Biochemist: The target is a SnoaL-like domain-containing protein from Arcobacter, possibly just one domain of it, and the binder is a nanobody.

Target sequence: MNFKQHAQNYALFFENLNRDLDINDYRIIFSEDIYFEDPFQKINDLSSLIKIFNHMYETLEEPSFNVTEIITKENISYLRWIFKYKTSKISKEYELFMGVSRVEFSSKGKVVSHIDYWDSGVNIYEKVPVLKYIIKYIKNKLKA

Starting nanobody: EVQLVESGGGLVQAGGSLRLSCVASGIKVELSLLAWYRQPPGNERDWVATIYGEYLEYADSVKGRFTVSRDNAKNTLYLQMNSLEPEDTATYYCWDSFTRIWGQGTLVTVSS

This is the structural model for those sequences.
């Protein structure tokens, strides 16, 4: 199986994440010493990664990813995705934001590195009333 | 609707072999995160093996004795069990982790 196929398999796995996946489901795709990074944390073991995904399901309603583009060169892939979740259990409205993941595969096709790039300021911090004004002030100072 | 139907269970003597089948509908086995589990009498379900694409993982207790395979044309998952031991006696279940659907199970009894 080539790295493009590994990336396609990973994208499908990522789109089908759910709360009932266990360690054996994750071990099929990830190395035990997986490096994972997002705007909030850096971790280097599979158990910590599983906690991150479980926390997502505990704090968000119906979270899901949709991978819209995959670019692969050798063992590195960039996955562009849309993330959505409901604003409450009773809401029919979804929040949406986009991100990119840089994913590195081992020679055996396991994911050994996954780094998320997405705007936590706009998508998380600006939805907190007080932080909203602080973030906007900083953004206005940095704009040309 | 997703369905998983196991078959091939039965009574076998220790040291014998048996092949289980799991016929799927509503999913494509080549695109699914599929697993075999087993539930020994009076015990909880234990993980046996997982297959995803060409990736395979086995529980230590069955490595070298059990082999998972797929027939994509028949949309069927297999579990080949060799060198069976009385401890392998259980109801064996097929599980699709993406859709969270269990099969009905097939009983394997290994006599000493």

Where is the site?

Structural biologist: It spans the target's helical residues from H6 to N16 and N24 to I29, the acidic loop between them, and a strand carrying G109 and K110. Numbering is sequential along each chain, not by an antibody scheme. All structures and outcomes here are computed predictions and may not reflect real binding.

Biochemist: What does the first trial, F to N at position 98 in CDR3, do?

Structural biologist: Predicted affinity falls sharply. F98 lies against the target's F13 and N16, and its backbone hydrogen-bonds to N18. With asparagine there is no reliable pose, probably because a small polar group cannot replace the ring.

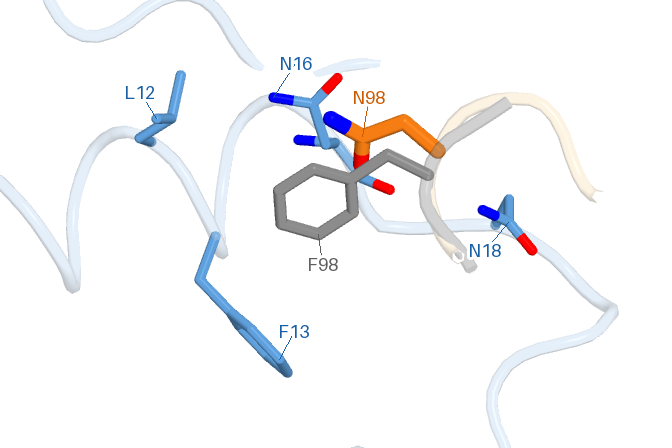
F to N at position 98, overlaid on the earlier pose, with the old side chain gray, the new orange, and target L12, F13, N16 and N18 blue. In every panel, a dashed line is a polar contact in that particular model; the description keeps to bonds found in a majority of the models.

Biochemist: And Y to S at position 52, in CDR2?

Structural biologist: This is expected to be a much weaker binder. Y52 contacts the target's N9, F13, I28 and I29 and hydrogen-bonds to the backbone of N9 and F13. Serine presumably leaves that space empty, and no convincing complex emerges.

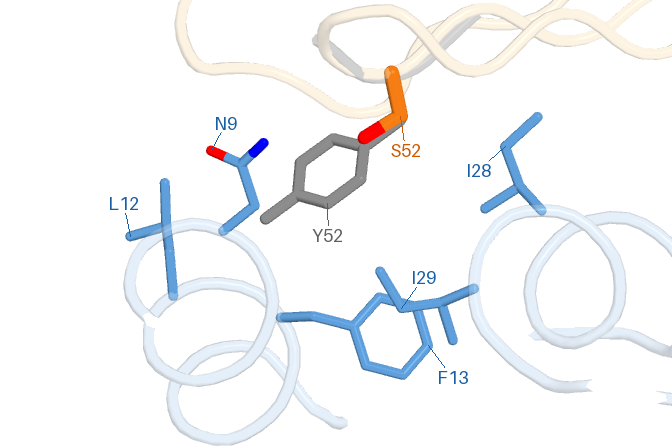
Y to S at position 52, overlaid on the earlier pose, with target N9, F13, I28 and I29.

Biochemist: What about Y to F at position 52?

Structural biologist: The modelled interface improves greatly, making this the baseline, our best design so far. F52 loses the hydrogen bonds but keeps the packing and adds the target's L12. This largely nonpolar patch seems to prefer the ring without its hydroxyl.

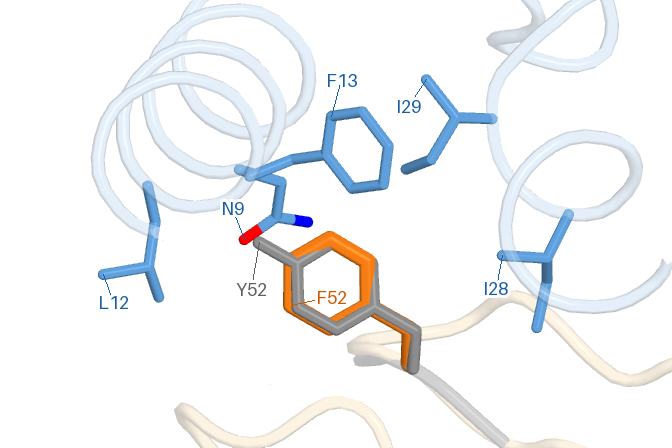
Y to F at position 52, with target N9, L12, F13, I28 and I29.

Biochemist: How does L to I at position 56 fare?

Structural biologist: Predicted affinity is essentially unchanged, so L56 stays. Either CDR2 side chain only grazes the target's I28. The binder's Y55 gains contacts with target K108, to no evident benefit.

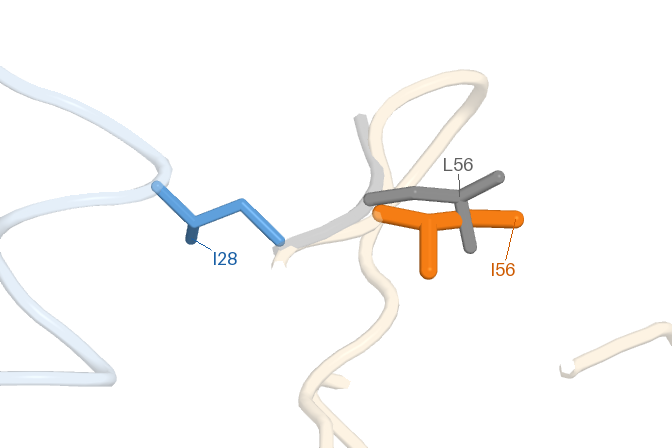
L to I at position 56, beside target I28.

Biochemist: And Y to W at position 55?

Structural biologist: Predicted affinity increases, and W55 joins the baseline. It gives up tyrosine's hydrogen bond to the target's H6, but still contacts H6 and I28, bonds to the G109 backbone, and adds N9 and I29. Nearby, binder E54 gains H6 while F52 loses I28. A more hydrophobic side chain may suit this spot.

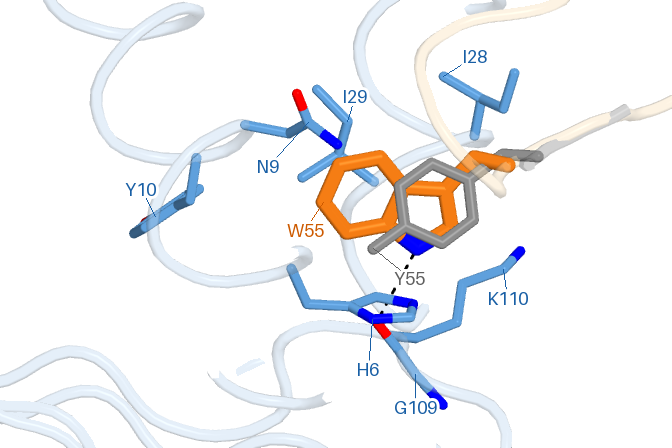
Y to W at position 55, with target H6, N9, I28, I29 and G109.

Biochemist: What follows from E to T at position 57?

Structural biologist: The substitution is predicted to impair binding and is dropped. Threonine keeps the contact with target I28 but loses the salt bridge to K110, and binder E54 slips off H6. Removing the negative charge may be the cost.

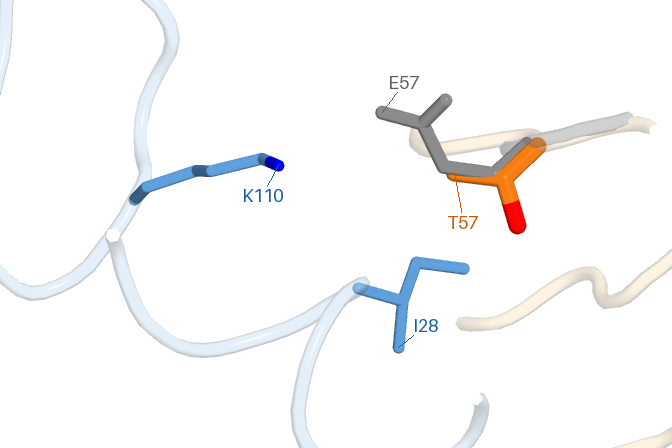
E to T at position 57, with target I28 and K110.

Biochemist: And S to K at position 97, in CDR3?

Structural biologist: Predicted affinity holds about level, so the baseline stands. Serine hydrogen-bonds to the target's D25. Lysine forms salt bridges with D22 and D25, touches L21 and bonds to the D20 backbone, while the backbone link to N18 persists. Stripping water from those charges may offset the gains.

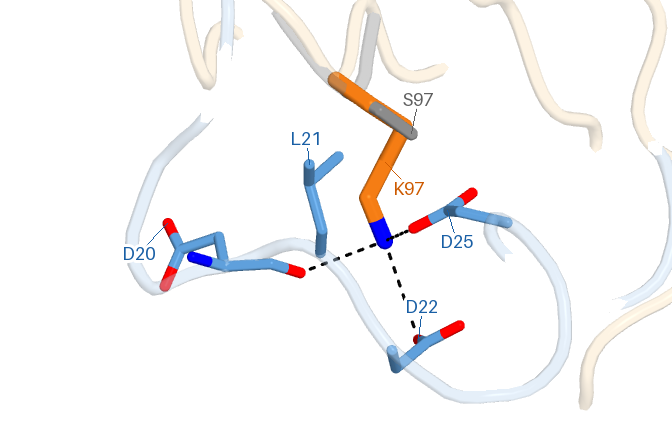
S to K at position 97, with target D20, L21, D22 and D25.

Biochemist: What about L to K at position 33 together with R to Y at position 100?

Structural biologist: The modelled interface deteriorates badly, leaving no dependable pose. In the baseline, L33 of CDR1 rests on the target's F13 and D25, while R100 of CDR3 touches N18 and pairs with D20. Either a charge beside F13 or the lost salt bridge could be responsible.

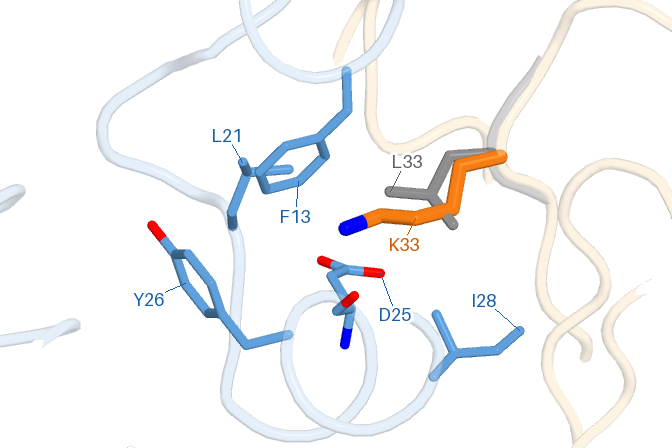
L to K at position 33, overlaid on the earlier pose, with target F13, L21, D25 and I28.

Biochemist: And L to R at position 33 alone?

Structural biologist: Predicted affinity decreases steeply, again without a credible pose. Even with the target's D25 nearby, a long, positive side chain seems a poor replacement for leucine against F13. That could also explain the previous trial, leaving the effect of Y100 unknown.

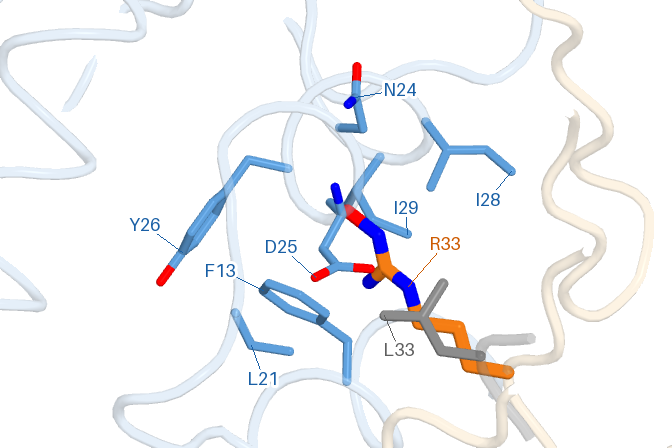
L to R at position 33, with target F13, L21, D25 and I28.

Biochemist: How about E to D at position 57 with S to K at position 97?

Structural biologist: The pair is predicted to improve binding, and both enter the baseline. K97 again bridges the target's D22 and D25. D57 loses the K110 salt bridge and only brushes R27 and I28, while binder W95 gains D20 and F52 loses L12. Since K97 alone makes little difference, D57 seems to contribute, at least in this pairing, though its contacts do not show how. The K110 bridge is evidently dispensable here.

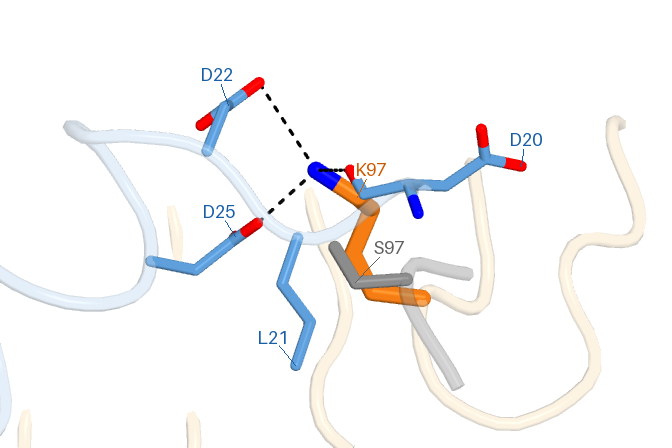
S to K at position 97, with target D20, L21, D22 and D25.

Biochemist: What does T to E at position 50 do?

Structural biologist: This variant is expected to be a weaker binder. Like threonine, glutamate contacts the target's I28, but it also brings a negative charge close to D25, which probably repels it. Binder K97 loses its bond to the D20 backbone, and F98 loses a contact with L12.

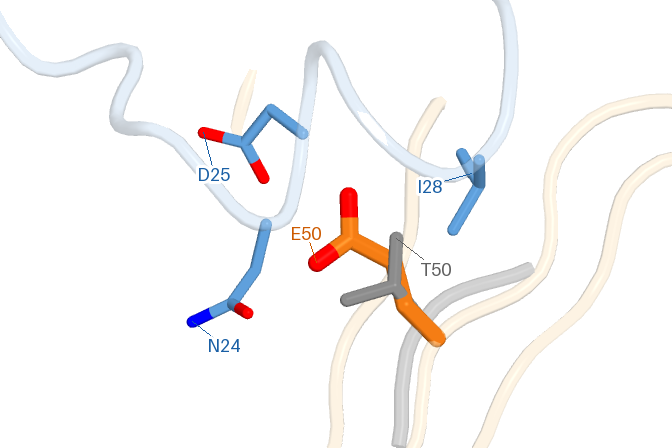
T to E at position 50, with target N24, D25 and I28.

Biochemist: And T to K at position 50?

Structural biologist: Predicted affinity falls a long way, so T50 stays. Lysine forms salt bridges with the target's D22 and D25 and touches N24 and I28, so the contacts do not explain the loss. With both charges disfavored, this CDR2 position may need something small and neutral.

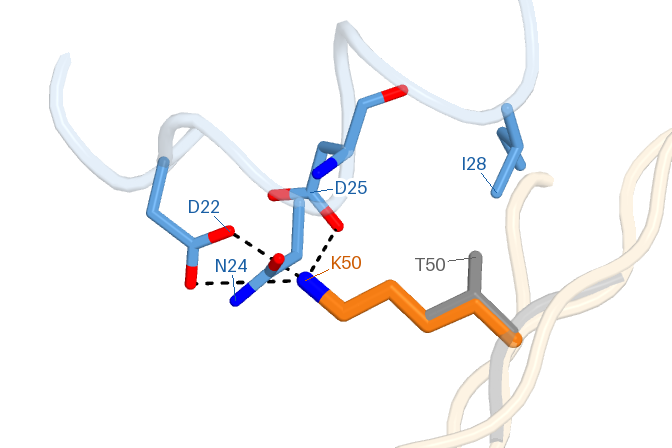
T to K at position 50, with target D22, N24, D25 and I28.

Biochemist: What about L to T at position 31, in CDR1?

Structural biologist: The modelled interface is about as good as before, and L31 is retained. Both side chains meet the target's L12, so a smaller one apparently suffices.

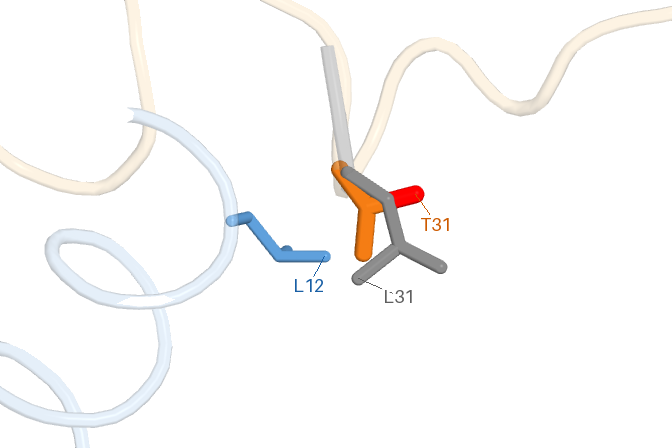
L to T at position 31, beside target L12.

Biochemist: And F to N at position 52?

Structural biologist: That is predicted to impair binding severely. F52 nestles against the target's N9, F13 and I29, whereas asparagine yields no trustworthy pose. As with serine, a small polar residue seems unable to stand in for the ring.

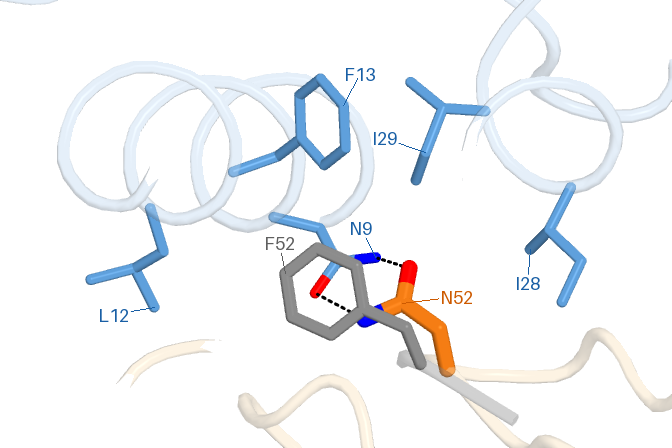
F to N at position 52, with target N9, L12, F13, I28 and I29.

Biochemist: How does W to S at position 95 turn out?

Structural biologist: Predicted affinity hardly moves, and the baseline keeps W95. Serine has no lasting target contact where tryptophan touches D20, and binder K97 loses L21 and its bond to the D20 backbone. Those contacts appear to add little.

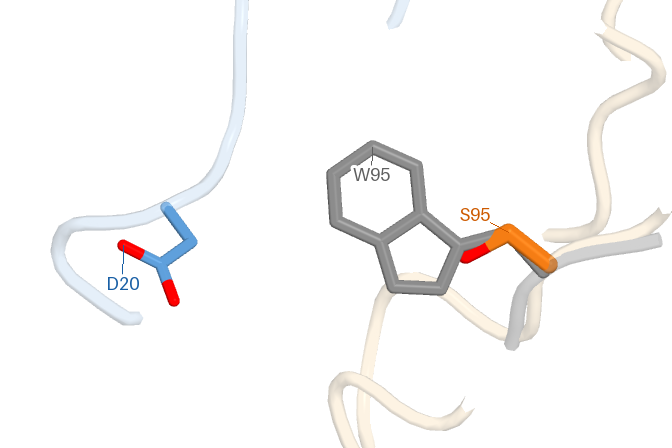
W to S at position 95, beside target D20.

Biochemist: And W to L at position 55?

Structural biologist: It is expected to bind about equally well, so W55 remains. Leucine keeps the target's I28 and I29 but gives up H6, N9, Y10 and the bond to G109. Hydrophobic contact with the two isoleucines may be what matters most.

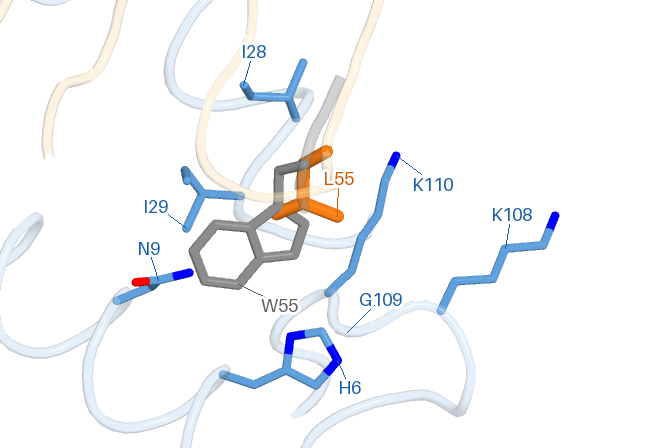
W to L at position 55, with target H6, N9, I28, I29 and G109.

Biochemist: What about G to I at position 53?

Structural biologist: The modelled interface deteriorates, and G53 stays. Isoleucine presses on the target's N9, which glycine only skims. Binder F52 regains L12 and D57 pairs with R27, while F98 loses L12. These contacts give no clear explanation; perhaps CDR2 needs glycine's backbone freedom.

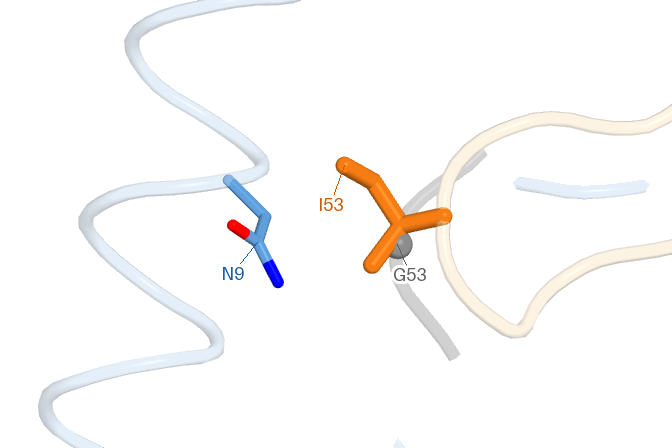
G to I at position 53, beside target N9.

Biochemist: Which design is best overall?

Structural biologist: The one carrying Y to F at position 52, Y to W at position 55, E to D at position 57 and S to K at position 97. Its interface is confidently modelled, and it is expected to be a much stronger binder than the starting nanobody.

Final sequence: EVQLVESGGGLVQAGGSLRLSCVASGIKVELSLLAWYRQPPGNERDWVATIFGEWLDYADSVKGRFTVSRDNAKNTLYLQMNSLEPEDTATYYCWDKFTRIWGQGTLVTVSS

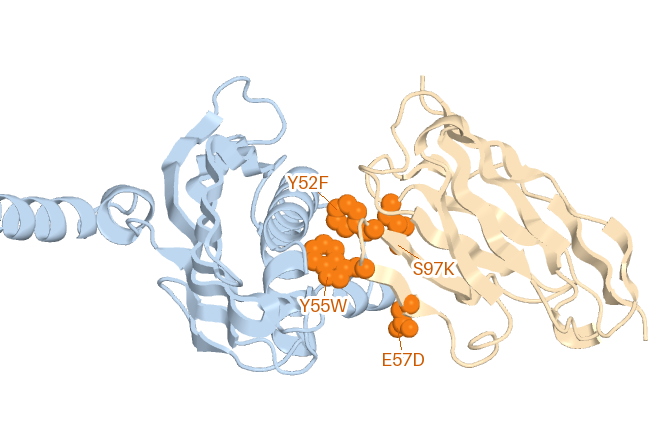
The final complex, with the target pale blue, the binder pale orange and side chains that differ from the start as orange spheres.

Biochemist: So what does this target want from a binder?

Structural biologist: The predictions favor nonpolar cover for the target's F13, I28 and I29: phenylalanine at binder positions 52 and 98, leucine at 33, and tryptophan or leucine at 55. They also favor threonine at 50, glycine at 53, and D57 paired with K97. Binder K97 and R100 complement the target's acidic D20, D22 and D25, although neither is shown to help alone. Positions 31, 56 and 95 tolerate the substitutions tried.

The predictions argue against small polar residues at 52 or 98, threonine at 57, bulk at 53, positive charge at 33 and either charge at 50. On this surface, extra salt bridges or hydrogen bonds do not by themselves raise predicted affinity.